# Reshaping a minibinder for an ABC transporter ATPase

The target is an ABC transporter ATPase: MFVDYTDISDDAKVWIYPSSRKFYNTEIEELENKIKSFIDSWQKEDENFKASYQFLHNRFIVLVVECSETPISNTAIDASVSFILKLQETYKVDLLDKMNVCFKQGKFVQYKELKDFKKLLKNKALTGKSIIFDNLINNNYDFKNFWEMPIEDSWYSRFL

The starting binder is: SSEDEEDEIALAAWALIHLVVKDRGDDISKDIIRKEAKRYKADVSLDDVRDMLIEYIEFVKRQSEERGGKEAKLEALNRMLEVLNQ

Backbone model:
Amino acid sequence: MFVDYTDISDDAKVWIYPSSRKFYNTEIEELENKIKSFIDSWQKEDENFKASYQFLHNRFIVLVVECSETPISNTAIDASVSFILKLQETYKVDLLDKMNVCFKQGKFVQYKELKDFKKLLKNKALTGKSIIFDNLINNNYDFKNFWEMPIEDSWYSRFL
Amino acid sequence: SSEDEEDEIALAAWALIHLVVKDRGDDISKDIIRKEAKRYKADVSLDDVRDMLIEYIEFVKRQSEERGGKEAKLEALNRMLEVLNQ
Repeated sequence: MFVDYTDISDDAKVWIYPSSRKFYNTEIEELENKIKSFIDSWQKEDENFKASYQFLHNRFIVLVVECSETPISNTAIDASVSFILKLQETYKVDLLDKMNVCFKQGKFVQYKELKDFKKLLKNKALTGKSIIFDNLINNNYDFKNFWEMPIEDSWYSRFL
Repeated sequence: SSEDEEDEIALAAWALIHLVVKDRGDDISKDIIRKEAKRYKADVSLDDVRDMLIEYIEFVKRQSEERGGKEAKLEALNRMLEVLNQ
């Protein structure tokens, strides 16, 4: 059964899928219905399994899974990747590319290749105080506290 | 440039380390690392991953000394390094 995100523990595992473009306003209701439907079917297969999601900045699909008895299975992880692949086809976006860097410029969320990110740092358009998204965080505690953070505090500080 | 290529390899290796540790936990092998690389299209060698892992372990150790914690993360990273050194 689909649970509210606020009911998911801090120990839950998190996957963050940044989209290569913002989803259009006309796509959002359909997208969220597809995500909810996937989570409902995903949970049906394993009673040990609490799942929820968030959709943030019209760009980030976040899946959250709490397992009480055993770790999430490879079969369940594979099912989620297959679902993300279907979303890529439906909306013509990249969601699985881990080589892109997401950060804020003012209120705008950007999605850039590493070389373009580095150019913005060199040109001082971004600084160590600029906010970056660590889309590789592992758990819900880190998602709540360290997903958005200054570049200088992140692994990306190596590019400063 | 070659510096940009090195930075792309570093990013790909760093991303792969997190995905392997998150998805596999204690069940890590060279074959699993290669499978995860394929899944996420991370075009890096096992040597690239090992080199980044050494650097990242030192980064996490410094964080742990300053702020405490991170013992479980360091254990997982060291287990991955042991596999890569086999």

Every structure and outcome here is computed rather than measured, with each swap's effect inferred from how a prediction model rates the interface.

## Helix 1 and its neighbours

What does L11→Y + R24→H do, when binder L11 rests against target M99, L114 and W155, and binder R24 hydrogen-bonds to target N74? Predicted binding stays about the same, so the starting binder remains the working design. Y11 adds hydrogen bonds to target Y156 and the N100 backbone, while H24 keeps the N74 bond. The new bonds may only repay the cost of burying a hydroxyl.

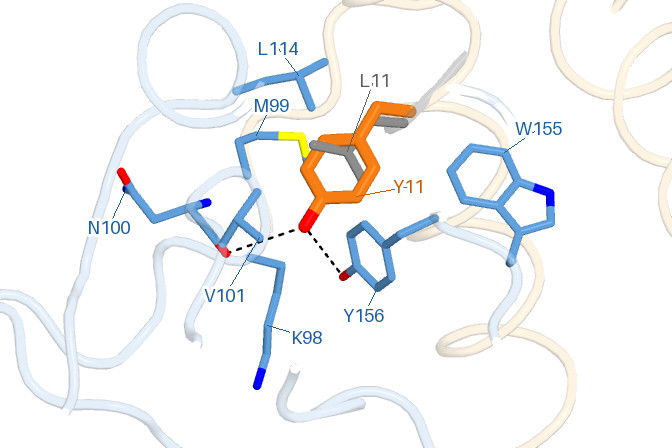
L11→Y beside target M99, N100 and Y156, with the old side chain gray, the new one orange and target residues blue. The close-ups each come from a single predicted structure, whose polar contacts are dashed; the discussion ignores those that don't recur across predictions.

Binder E3 grazes target K118, while binder D7 forms a salt bridge with it and touches target F159, so how does E3→D + D7→S fare? It is expected to make little difference and is set aside. D3 takes over the salt bridge and S7 hydrogen-bonds to K118, apparently just relocating the charge pairing.

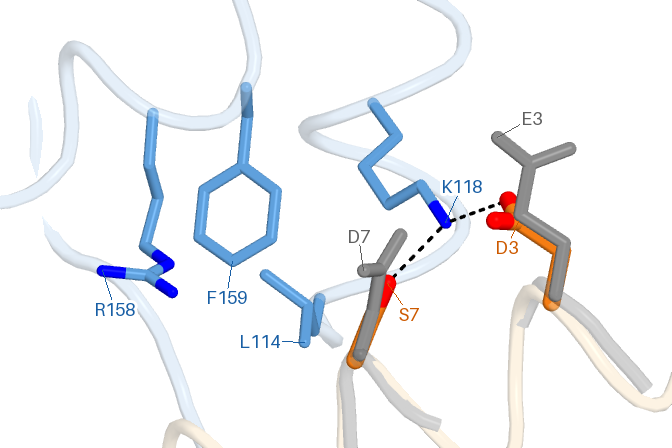
E3→D + D7→S near target K118 and F159.

What about W14→T, at a tryptophan lying against target L136, W155 and Y156? This swap is predicted to boost binding and enters the working design. T14 touches only W155, but binder H18 gains hydrogen bonds to target N138 and the L136 backbone. A smaller side chain probably lets the helix settle into a better position.

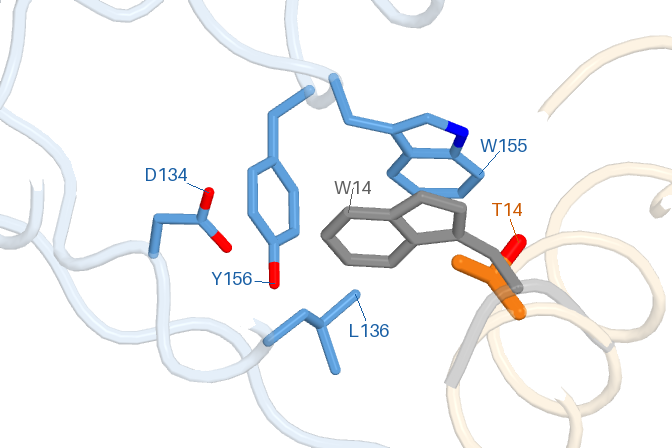
W14→T among target L136, W155 and Y156.

How does D23→W + M52→F do, given that binder D23 hydrogen-bonds to target W15 and touches I77, while binder M52 meets target W155 and R158? The mutant is expected to hurt badly and is dropped. W23 touches W15 and I77 without the hydrogen bond, and F52 hardly reaches its partners. Either rigid ring could be responsible.

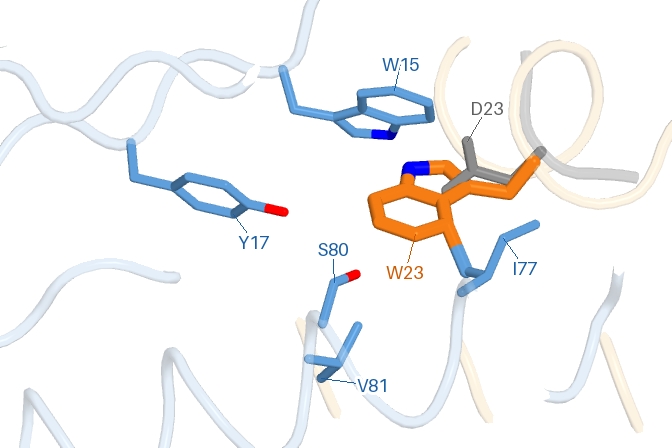
D23→W beside target W15 and I77.

Does E8→A matter, when the glutamate only brushes target M99 and L114? The prediction is essentially unchanged, and E8 stays. Alanine makes the same faint contacts, suggesting that this side chain contributes little.

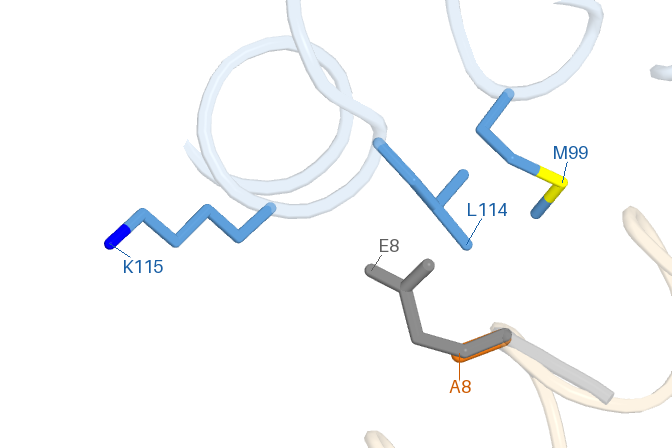
E8→A near target M99 and L114.

## Helices 1 and 3 and the turn into helix 4

What follows from E8→V + K70→A, which changes that same glutamate and a lysine salt-bridged to target D142? It is predicted to diminish binding and is not kept. V8 remains peripheral, and A70 has no lasting target contact. Since position 8 tolerates alanine, the lost bridge is the likelier cause, though valine also suits helices poorly.

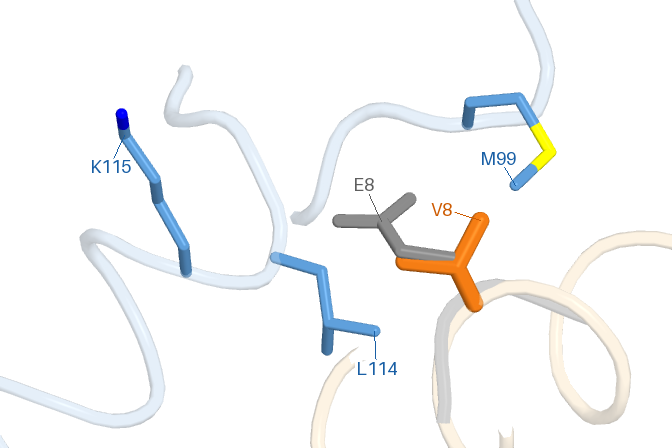
E8→V near target M99 and L114.

With binder L11 touching target M99 and L114, and binder R67 lying against target F146, what comes of L11→W + R67→F? A large loss of binding is predicted, so neither is adopted. W11 reaches target W155 and Y156 and hydrogen-bonds to the K98 and M99 backbone. F67 still meets F146, but binder K70 loses its salt bridge. The added bulk may shift the binder unfavorably despite the new contacts.

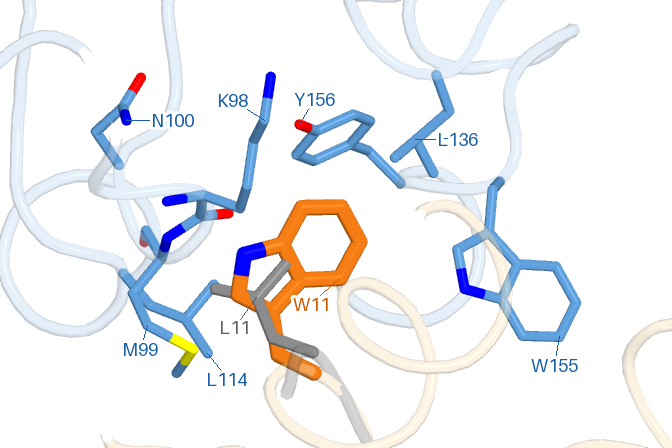
L11→W among target K98, M99, W155 and Y156.

And F59→L + K73→S, where binder F59 covers target S154 and W155, and binder K73 skims target L136 and N138? This pair is expected to hurt greatly and is discarded. L59 keeps only W155, S73 just grazes N138, and the binder's K70 bridge disappears. Losing the aromatic ring is a plausible cause, though neither swap is tested alone.

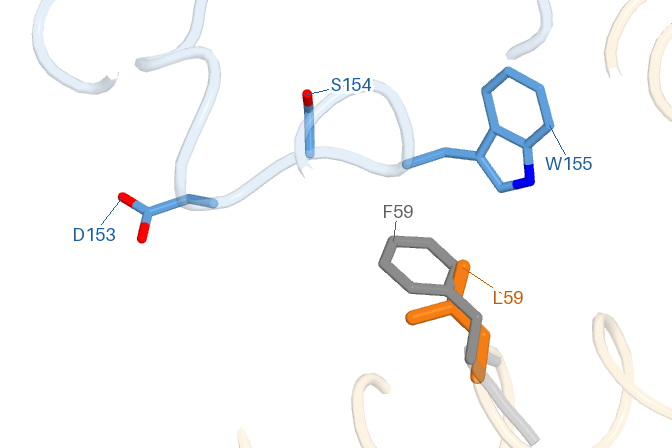
F59→L beside target S154 and W155.

What happens with E8→L + K70→R, at the glutamate near target L114 and the lysine paired with target D142? Expected binding holds about level, and the working design is unchanged. L8 contacts L114, while R70 preserves the bridge and reaches target F146. Losses elsewhere, including the bridge from binder R39 to target D78, may offset these gains.

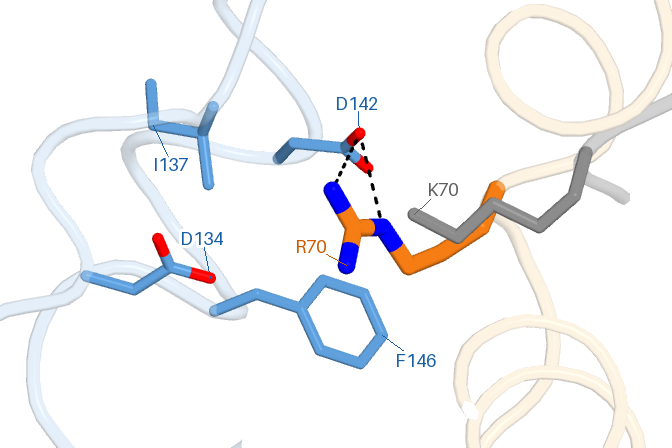
K70→R near target D142 and F146.

How does T14→K play out, at the threonine touching target W155? It is predicted to diminish binding sharply, so T14 stays. Lysine reaches target L136 as well as W155, but probably places a long, charged side chain where hydrophobic neighbours cannot compensate for its lost water.

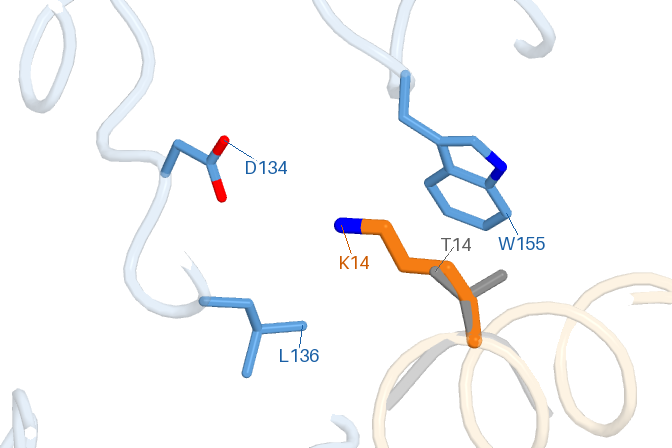
T14→K beside target L136 and W155.

Binder K22 touches target N138 and makes a backbone hydrogen bond to target K13, while binder K70 pairs with target D142, so what does K22→L + K70→L do? The mutant is expected to hurt and is left behind. L22's backbone bond goes to N138, binder H18 loses its own bond to that residue, and L70 cannot form a salt bridge. Disrupted polar pairing at either site could explain the result.

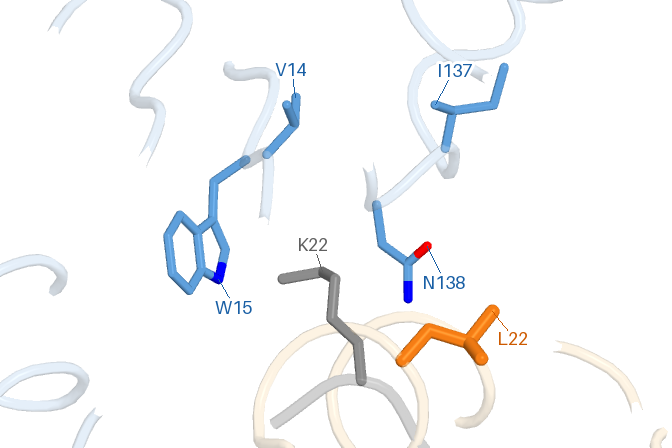
K22→L near target I137 and N138.

What is the effect of R67→G, at the arginine resting on target F146? Binding is predicted to diminish, and R67 is retained. Glycine merely brushes target Y141, while the binder's H18 hydrogen bonds and K70 bridge vanish. It probably both removes a useful contact and loosens helix 3.

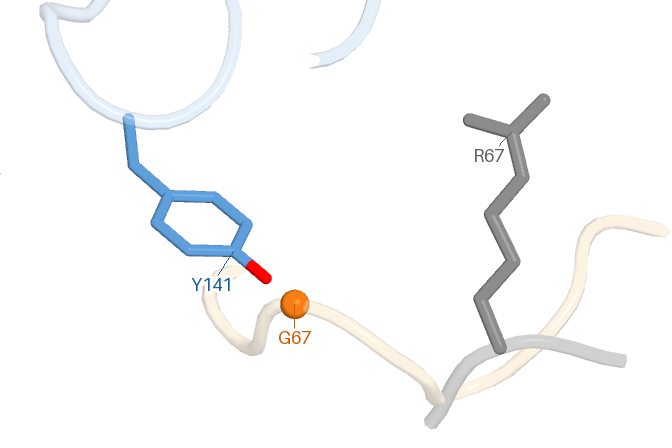
R67→G near target Y141, with the old binder laid onto the new pose.

Where does A10→F + E55→W lead, when binder A10 scarcely reaches target R158 and binder E55 forms a salt bridge with it? These swaps are expected to hurt and are not carried forward. Both rings meet target W155, and F10 also touches R158 and F159. That extra packing seemingly fails to make up for losing the bridge and binder H18's hydrogen bonds.

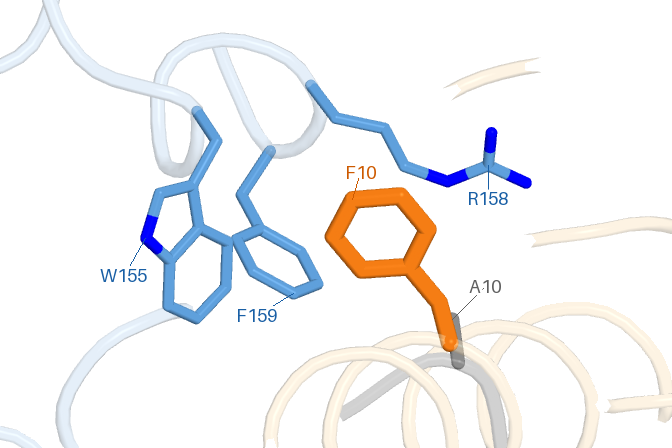
A10→F beside target W155, R158 and F159.

## The end of helix 1 and the loops

What does R24→H do alone, now that the arginine hydrogen-bonds to target N74 and forms a salt bridge with target D78? Little change is predicted, and the working design stays as it is. H24 keeps the hydrogen bond without the bridge, suggesting that this particular charge pair is dispensable.

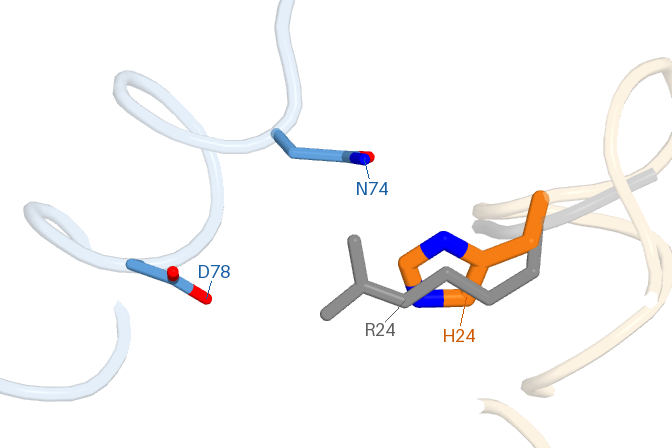
R24→H near target N74 and D78.

What of L19→I + G25→P, where binder L19 leans on target K98 and binder G25 has no consistent contact? The pair is expected to help and joins the working design. I19 keeps K98 and P25 grazes target K13, while binder K22 gains a hydrogen bond to the target's V14 backbone. Proline may stiffen the loop usefully, but the swaps' contributions cannot be separated.

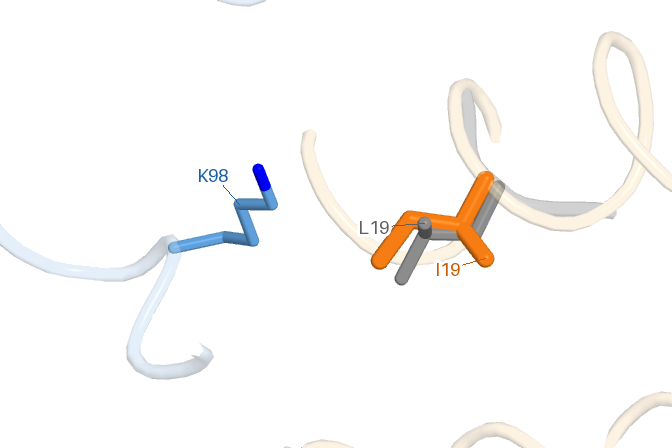
L19→I beside target K98.

How does R24→H + A42→L fare, with binder R24 engaging target N74 and D78, and binder A42 making no lasting contact? It is predicted to boost binding, and both swaps are kept. H24 retains the N74 bond, and L42 settles against target M99. Because R24→H alone is neutral in an earlier background, the new hydrophobic contact is the likelier source of the gain.

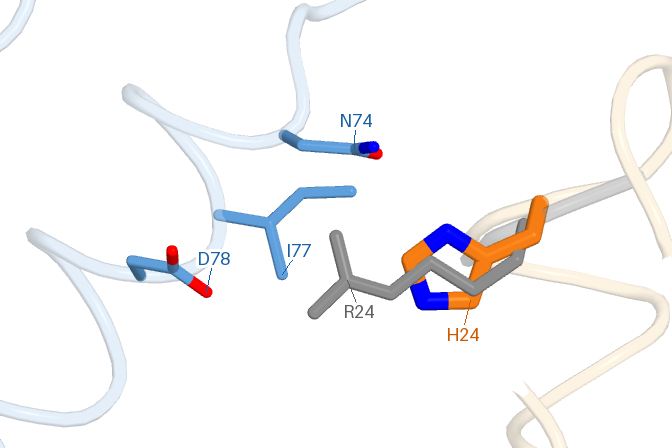
R24→H near target N74, I77 and D78.

## The whole interface

The best design carries W14→T + L19→I + R24→H + G25→P + A42→L and is predicted to bind far better than the start: SSEDEEDEIALAATALIHIVVKDHPDDISKDIIRKEAKRYKLDVSLDDVRDMLIEYIEFVKRQSEERGGKEAKLEALNRMLEVLNQ

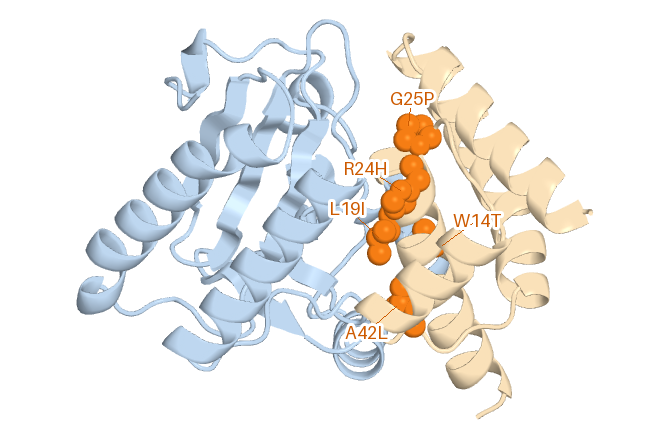
The final complex, with the target pale blue, the binder pale orange and side chains that differ from the start as orange spheres.

The predictions favor moderately sized hydrophobic residues at binder positions 11, 19 and 42, against target K98, M99 and L114. Around target W155, they favor a small, uncharged residue at binder position 14, together with M52 and aromatic F59. Binder R67 covers target F146, and proline suits the binder's loop at 25, at least alongside I19.

The favored designs also keep their polar partners. Binder H18 and K22 hydrogen-bond to the target backbone, and binder D23 and H24 to target W15 and N74. Acidic binder residues face target K118 and R158, and a positive charge at binder position 70 faces target D142.

The predictions argue against tryptophan or lysine at binder position 14, glycine at 67, and combinations of large aromatic swaps that come at the expense of these polar pairings.